Target, a macro domain-containing protein from Bacillales: MEFQEIKKDLFSMPEDYCLAHCISADAKMGAGIAVQFRKRFKLSSLQEKANRNELLVGECYKVERVFNLITKSKYWQKPTYDTLTLSLRAMKEICLQEAVNQIAMPEIGCGLDKLQWEKVKEIIMKEFKDTPIQITVCRL

Starting binder, a 70-residue minibinder: GKSAEEIVEELKKMSKEEQVASLADYLKYMTPEERLAVRNAMDSPPLEKVFETAMERLEKDPDYDEIINQ

The two are predicted to dock like this:
């Protein structure tokens, strides 16, 4: 695996990158960077599944080029490192099955969700070790 | 409006029963982003529990509309 952190607008990454972000199982996407994901991508099918209580914490759902990591039940809750780890593992499985090798993401779990970047980075690097997947973390 | 920190300071002056009711009233008219700022201003486990209880109460309120354009 390759891991890099760069100063760049996540949404300016080339279209051959898949993008990842963390959301709640209610798929509200009403705060933080998830608002931009909801506005820029066709995620209504995911929100429809959430309305039927079909999204599971610890899972990952790919809609087109967007990986939606389900790290908490309600948007107003906080994730744990365990739920983040499970959802990243689910994302890895999808990447291997679909031959997705380039992922861009923000500093997931760290803004409004208050996880510590050093620990999140360690989890990402450990989970994607021994894969051909390149992880690019975008910061503004 | 009041900042998240101002709201937290007001809550600290109230009884536990008053804290949940008062916070639910504040949260009812906030955007999701504003609610998360309040959650993150809660600086103790008891206050974090007050926030959770207030949100659970708000979600059960028959007049609650989660589609907020503020």
């Amino acid at each position: 695996m390759e891991f890099q952190e760069i100063k760049k607008d996540l949404f300016s990454m080339p279209e051959d990158y898949c993008l990842a972000h963390c959301i709640s199982a209610d798929a509200k996407m009403g705060a933080g960077i998830a608002v931009q994901f909801r506005k820029r991508f066709k995620l209504s099918s995911l929100q429809e599944k959430a309305n039927r209580n079909e999204l599971l914490v610890g899972e990952c759902y790919k809609v087109e080029r967007v990986f939606n990591l389900i790290t908490k039940s309600k948007y107003w809750q906080k994730p744990t490192y365990d739920t983040l780890t499970l959802s990243l593992r689910a994302m890895k499985e999808i990447c291997l099955q679909e031959a997705v090798n380039q992922i861009a993401m923000p500093e997931i779990g760290c803004g409004l969700d208050k996880l510590q970047w050093e620990k999140v980075k360690e989890i990402i690097m450990k989970e994607f070790k021994d894969t051909p997947i390149q992880i690019t973390v975008c910061r503004l | 409006g009041k900042s998240a920190e101002e709201i937290v300071e007001e809550l600290k002056k109230m009884s536990k029963e008053e804290q949940v009711a008062s916070l639910a009233d504040y949260l009812k008219y906030m955007t999701p982003e504003e609610r998360l700022a309040v959650r993150n201003a809660m600086d103790s486990p008891p206050l974090e529990k007050v926030f959770e209880t207030a949100m659970e109460r708000l979600e059960k309120d028959p007049d609650y509309d989660e589609i907020i354009n503020q």

The site lay in the target's loops: Lys28, Gly30 and Ala31; Lys72 and the stretch from Lys74 to Lys78, including Tyr75 and Trp76; and Leu112, Asp113 and Lys114. The starting binder met this lysine-rich surface with its third and fourth helices. All structures and binding outcomes here were computed, not measured. Each variant was made from, and compared with, the incumbent, the best design up to that point.

## E59D

The binder's Glu59, on helix 4, lay against the target's Lys74 and Trp76, forming a salt bridge with the lysine and a hydrogen bond with the tryptophan. With E59D, predicted affinity fell sharply. Asp59 only grazed these partners, and the binder's Asn40 lost its hydrogen bond to the target. Aspartate keeps the charge but is one methylene shorter, so reach probably mattered.

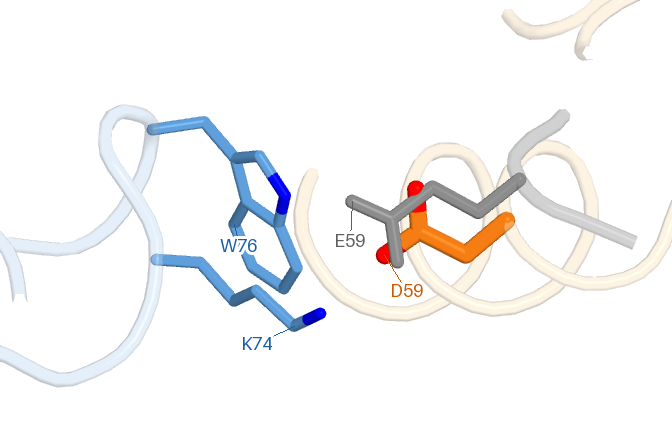
E59D beside the target's Lys74 and Trp76, with the old side chain gray, the new one orange and target residues blue. Only one of the repeated predictions is pictured each time, with dashes for its possible hydrogen bonds; only those that persist from model to model count as bonds in the text.

## N40K

Asn40, on binder helix 3, hydrogen-bonded to the backbone of the target's Leu112 and touched Lys114. Were the binder to take on N40K, the predicted result would be a large loss of binding. Lys40 rested against Leu112 without the hydrogen bond, and binder residues 32, 36 and 39 each lost some contact. A short amide probably suited this backbone better than a long cation among target lysines.

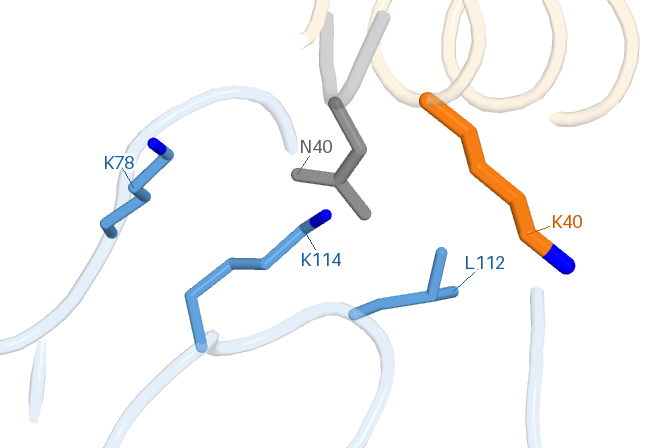
N40K with the target's Lys78, Leu112 and Lys114.

## E66Q

Glu66, on binder helix 5, had no lasting contact with the target. Taken on its own, E66Q appeared roughly neutral for predicted binding, and the incumbent stayed. Gln66 was equally uninvolved, suggesting that this charge mattered little.

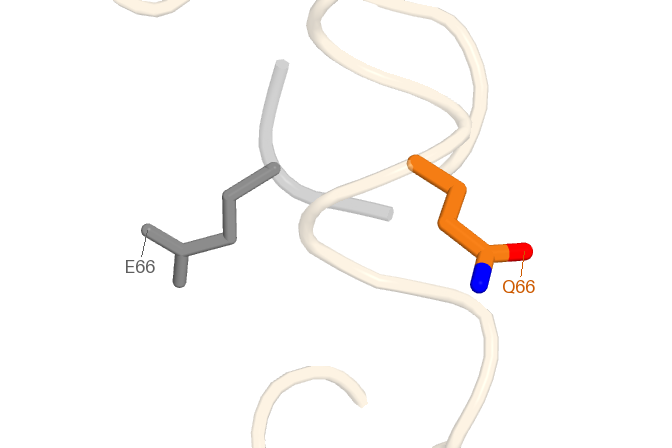
E66Q, with the old binder laid onto the new pose and no target residue near enough to draw.

## F51S

Phe51, on binder helix 4, leaned against the target's Trp76. Carrying F51S, the binder was predicted to interact far more weakly than the incumbent. It could not be placed reliably on the target. Serine presumably removed a nonpolar surface that supported the tryptophan, and perhaps the binder's own fold.

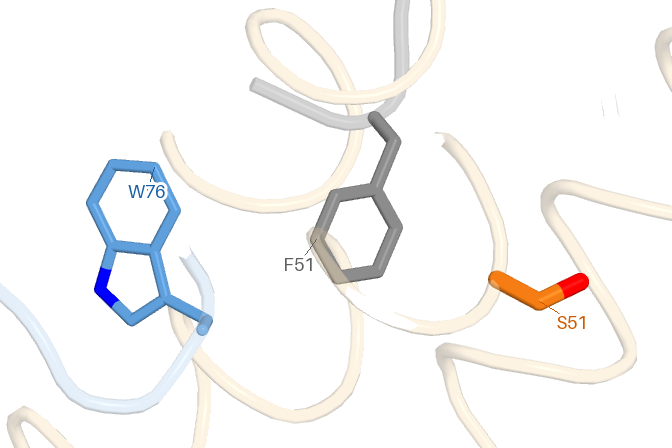
F51S laid onto the incumbent's pose, beside the target's Trp76.

## M55Y

The binder's Met55, a helical turn further along, also touched the target's Trp76. In the event of M55Y, affinity was expected to drop steeply. The binder adopted a different pose, with Tyr55 against the target's Thr80 and Asp82 and hydrogen-bonded to the latter. A rigid ring may not have fitted where flexible methionine could mold itself to Trp76.

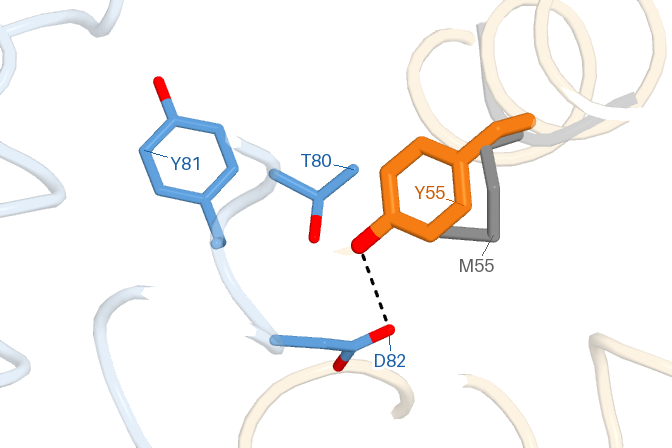
M55Y with the target's Thr80, Tyr81 and Asp82, the old binder laid onto the new pose.

## E59K

E59K reversed the charge of the binder glutamate that engaged the target's Lys74 and Trp76. The computed result was a severe loss of binding. No dependable pose emerged, plausibly because attraction to Lys74 had become repulsion.

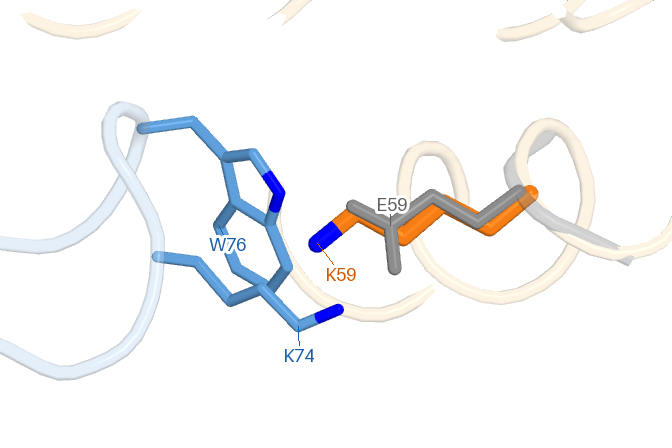
E59K laid onto the incumbent's pose, beside the target's Lys74 and Trp76.

## R35H

Arg35, on binder helix 3, hydrogen-bonded to the target's Tyr75. On its own, R35H was predicted to favor binding, and the variant became the incumbent. His35 kept a hydrogen bond and also lay against the tyrosine, while the binder's Arg39 gained a salt bridge with the target's Asp113. A compact polar ring probably matched Tyr75 better, and shedding positive charge may have helped.

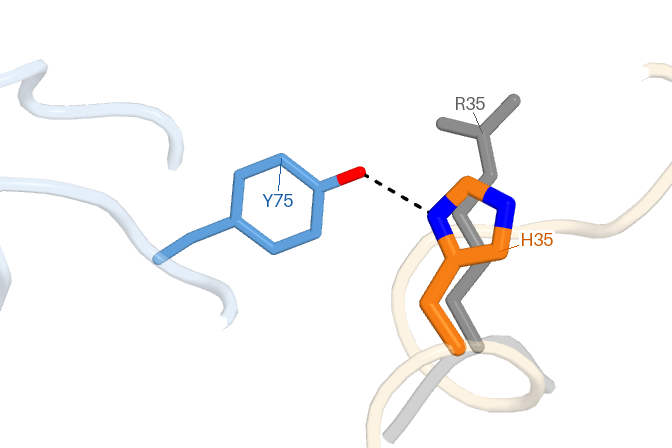
R35H beside the target's Tyr75.

## H35W/R39V

H35W/R39V replaced both the binder's histidine at Tyr75 and its Arg39, also on helix 3. The arginine hydrogen-bonded to the backbone of the target's Gln77 and Leu112, touched Lys78 and paired with Asp113, despite the like charge of nearby Lys72. The doubly substituted binder had a far weaker modelled interaction than the incumbent. Its placement was uncertain. Tryptophan may have crowded Tyr75, and valine cannot make arginine's polar bonds, but the two effects could not be separated.

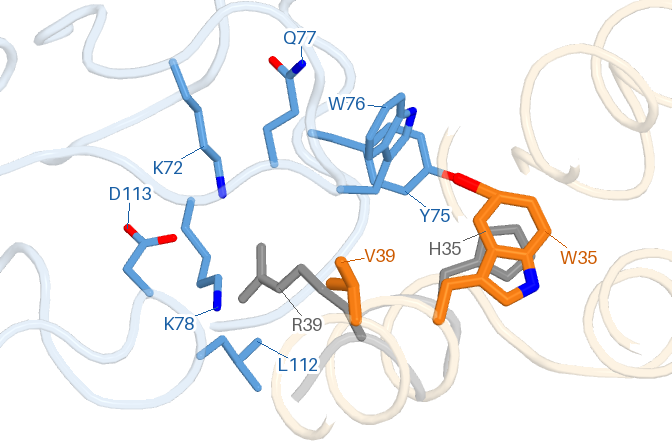
H35W/R39V with the target's Lys72, Tyr75 to Lys78, Leu112 and Asp113.

## P32M/L36I

On binder helix 3, Pro32 touched the target's Gly30 and Tyr75, while Leu36 touched Tyr75, Trp76 and Leu112. With P32M/L36I, predicted affinity rose, and both substitutions were carried forward. Met32 retained proline's partners and reached Lys28 as well, whereas Ile36 held steady contact only with Leu112. The pair may have improved the fit between the loops, though neither could be credited alone.

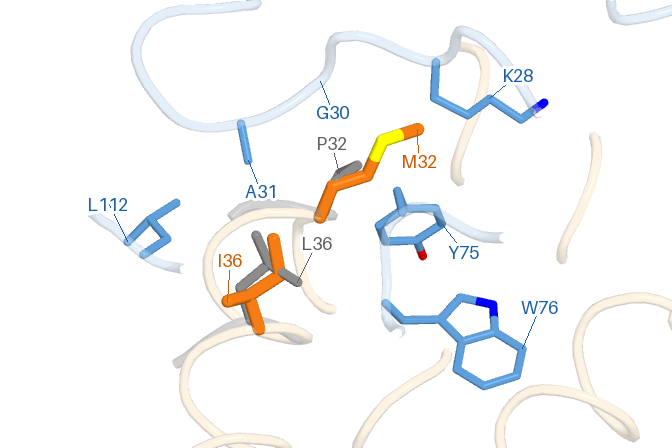
P32M/L36I with the target's Lys28, Gly30, Ala31, Tyr75, Trp76 and Leu112.

## R57E

Arg57, on binder helix 4, made no sustained contact with the target. Were the binder to take on R57E, the expected result would be improved binding, and this variant became the incumbent.

Glu57 also stayed clear of the target, but helix 5 made new contacts: the binder's Asp65 formed a salt bridge with the target's Lys28, and its Ile68 settled against Lys28 and Tyr75. Meanwhile, the binder's Tyr64 lost a hydrogen bond to Tyr75, and Glu59 lost its close packing with Lys74 while keeping the salt bridge. The effect was presumably indirect, through a shift of helix 5 or a more negative binder facing a lysine-rich site.

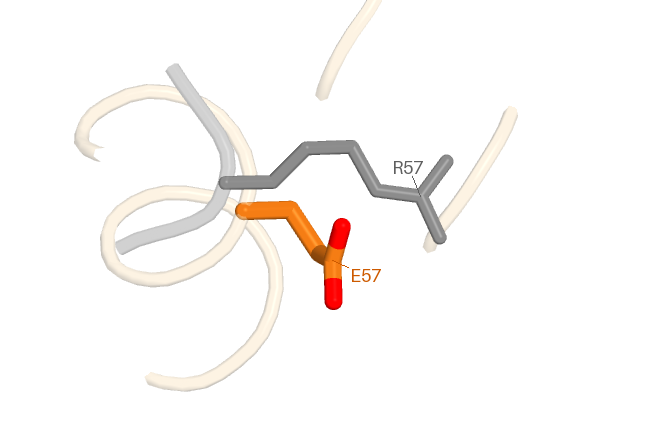
R57E, with no target residue near enough to draw.

## E33L

Glu33, on binder helix 3, rested against the target's Ala31. By itself, E33L left predicted binding about the same and was not adopted. Leu33 touched Leu112 as well as Ala31, but the added nonpolar contact apparently brought no net benefit.

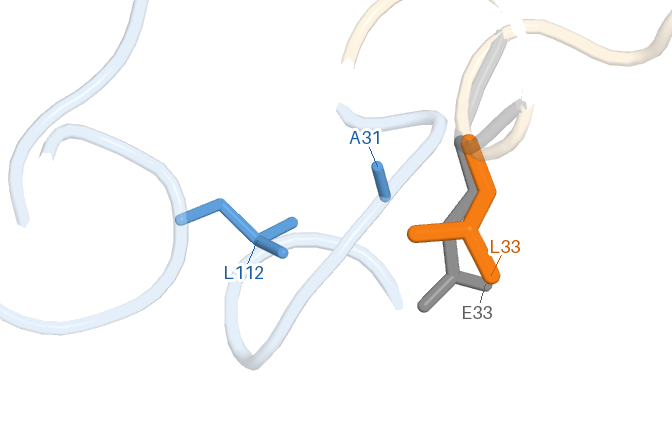
E33L beside the target's Ala31 and Leu112.

## E59I

The binder's Glu59 still paired with the target's Lys74 and both touched and hydrogen-bonded to Trp76. Carrying E59I, the binder formed a weaker predicted interaction than the incumbent. Ile59 scarcely met Trp76, and the binder's Ile68 left Tyr75. A hydrocarbon side chain seemed unable to make up for the carboxylate's polar bonds.

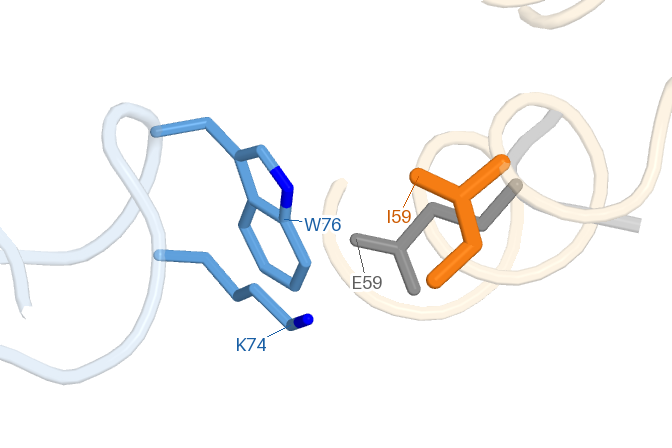
E59I beside the target's Lys74 and Trp76.

## M32Q

The binder's Met32 lay across the target's Lys28, Gly30 and Tyr75. In the event of M32Q, affinity was expected to stay about level, so methionine remained. Gln32 gave up Lys28, kept the other partners and hydrogen-bonded to the Gly30 backbone. The polar gain may have offset the lost packing.

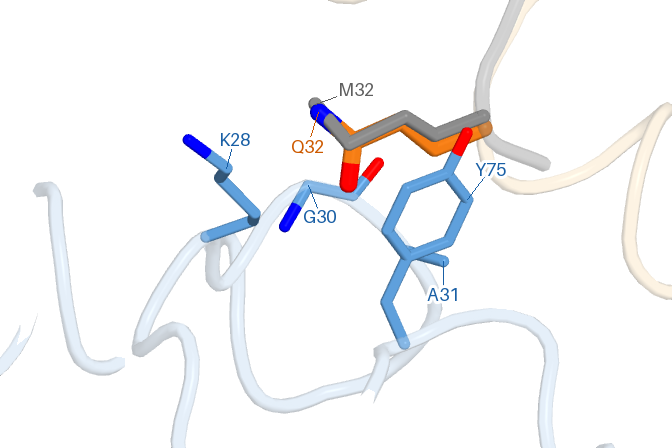
M32Q with the target's Lys28, Gly30, Ala31 and Tyr75.

## R39Q

The binder's Arg39 lay along the target's Gln77 and Lys78, linking the backbone of Gln77 and Leu112 with the carboxylate of Asp113. Taking on R39Q brought a predicted loss of binding. Gln39 hydrogen-bonded to Lys78 instead, as did the binder's Asn40. Shorter and uncharged, glutamine probably could not tie the two loops together.

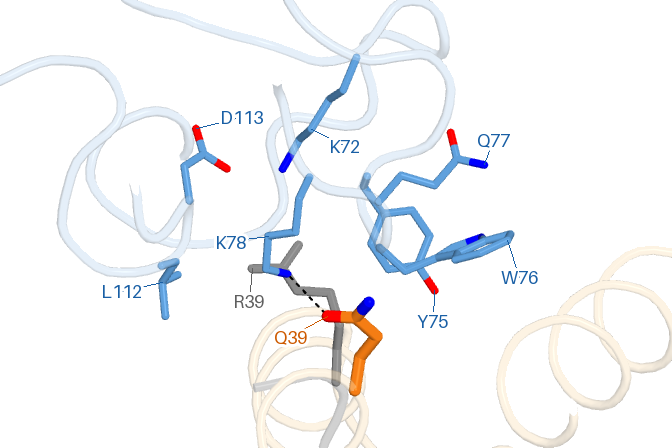
R39Q with the target's Lys72, Tyr75 to Lys78, Leu112 and Asp113.

## E52K

Glu52, on binder helix 4, flanked the target's Trp76. Taken alone, E52K appeared about neutral for computed binding and was not retained. Lys52 kept the contact, which probably relied on the methylene groups common to both side chains. Added positive charge was thus not penalized everywhere.

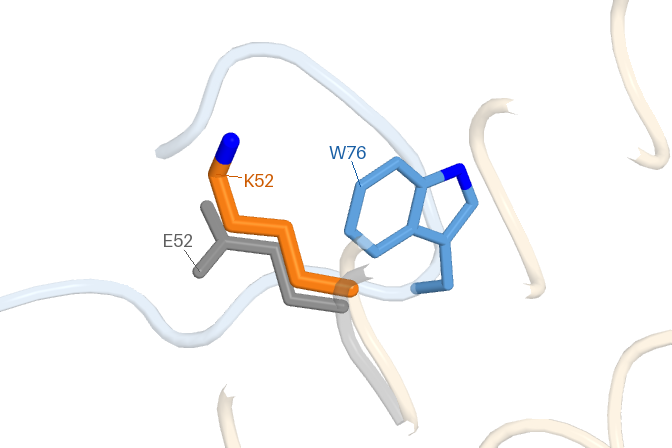
E52K beside the target's Trp76.

## E33Y

E33Y put an aromatic ring in place of the binder glutamate touching the target's Ala31. The variant's predicted interaction roughly matched that of the incumbent, which stayed. Like leucine, Tyr33 reached both Ala31 and Leu112, again suggesting a permissive position.

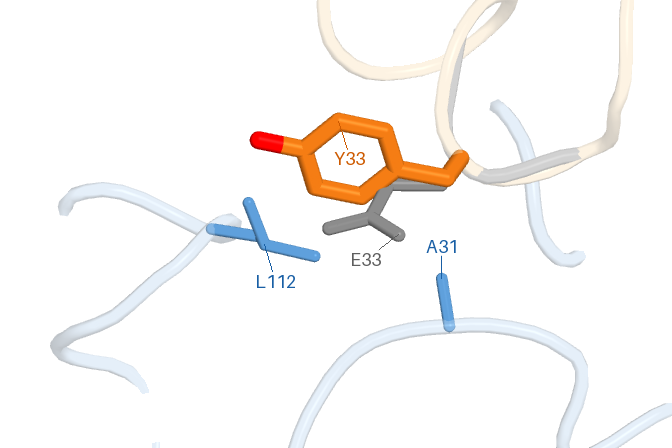
E33Y beside the target's Ala31 and Leu112.

## E59V

E59V placed a small branched side chain where the binder's glutamate bonded to the target's Lys74 and Trp76. Predicted affinity decreased. Val59 only brushed Trp76, while the binder's Glu52 lost touch with Trp76 and its Ile68 with Tyr75. Together with the aspartate, lysine and isoleucine variants, this implied a need for both length and negative charge.

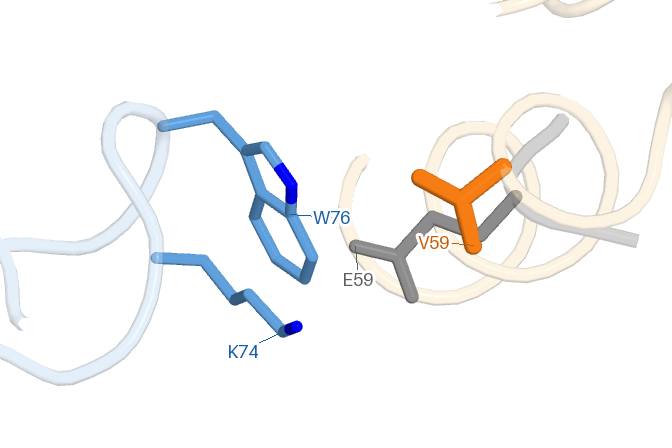
E59V beside the target's Lys74 and Trp76.

## R39W

R39W exchanged the binder arginine that engaged the target's Gln77, Lys78, Leu112 and Asp113 for a bulky aromatic residue. The modelled result was a large loss of binding. Trp39 lay against the target's Trp76, as did the binder's Ile36, but arginine's polar bonds were gone. The binder also lost the hydrogen bonds from Asn40 to Leu112 and from Glu59 to Trp76, and Glu52's contact with Trp76. The indole probably disturbed its neighbors as well as failing to replace arginine.

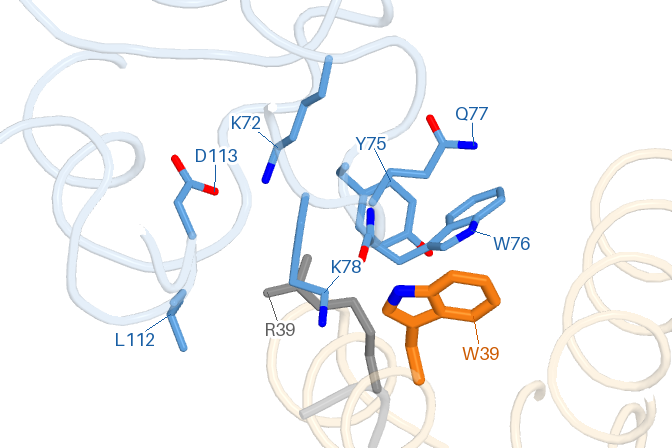
R39W with the target's Lys72, Tyr75 to Lys78, Leu112 and Asp113.

## R39D

R39D reversed the charge of the same binder arginine, which sat near the target's Lys72 and Lys78 but paired with Asp113. On its own, the substitution was predicted to disfavor binding strongly. Asp39 formed a salt bridge with Lys78, and the binder's Asn40 hydrogen-bonded to that lysine. However, the links from position 39 to Asp113 and the loop backbone vanished, as did Glu52's contact and Glu59's hydrogen bond with Trp76. Arginine's reach and hydrogen-bond donors apparently counted for more than complementing the nearby lysines.

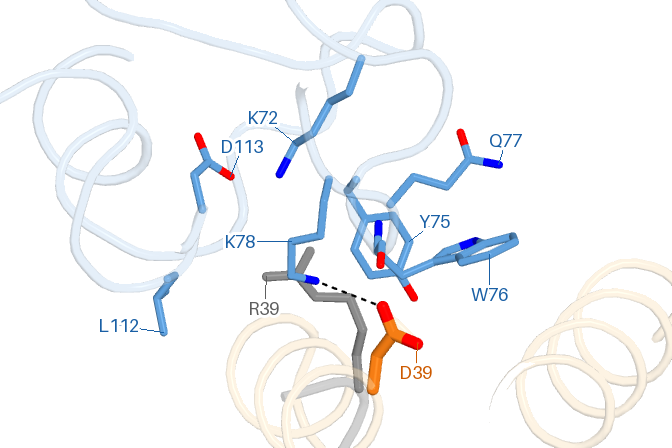
R39D with the target's Lys72, Tyr75 to Lys78, Leu112 and Asp113.

## The final design

The best design carried P32M/R35H/L36I/R57E. It had a confidently modelled interface and was predicted to bind far better than the starting binder.

Final sequence: GKSAEEIVEELKKMSKEEQVASLADYLKYMTMEEHIAVRNAMDSPPLEKVFETAMEELEKDPDYDEIINQ

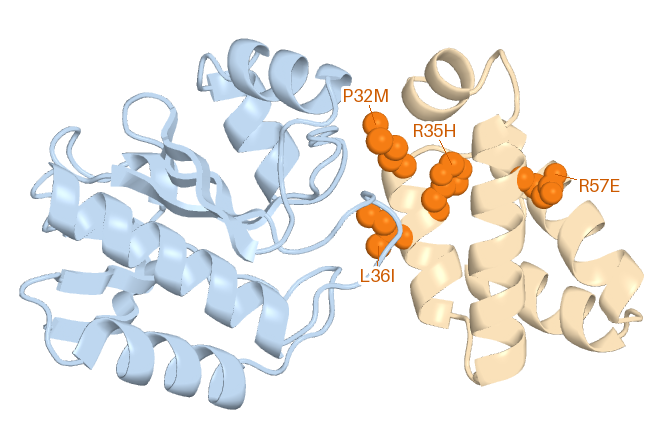
The final complex, with the target pale blue, the binder pale orange and the side chains that differ from the start as orange spheres.

## What the target asks of a binder

The predictions favored a nonpolar cradle for the target's Trp76, including the binder's Phe51 and Met55, with Glu59 long enough to reach both Trp76 and Lys74. On helix 3, they favored Arg39 to join the target's loop backbones and Asp113, Asn40 to bond to the Leu112 backbone, and histidine at 35 to meet Tyr75.

Methionine at binder position 32 and isoleucine at 36 were favored as a pair, with glutamine about as good at 32. Glutamate at 57 was preferred without touching the target, and came with helix 5 contacts at Lys28 and Tyr75. Positions 33, 52 and 66 tolerated the substitutions tried.

The predictions argued against shortening, neutralizing or reversing Glu59, replacing Arg39, or placing lysine at 40, serine at 51 or tyrosine at 55. Negative charge suited this lysine-rich site only in particular places, and new contacts did not repay the loss of well-placed polar bonds.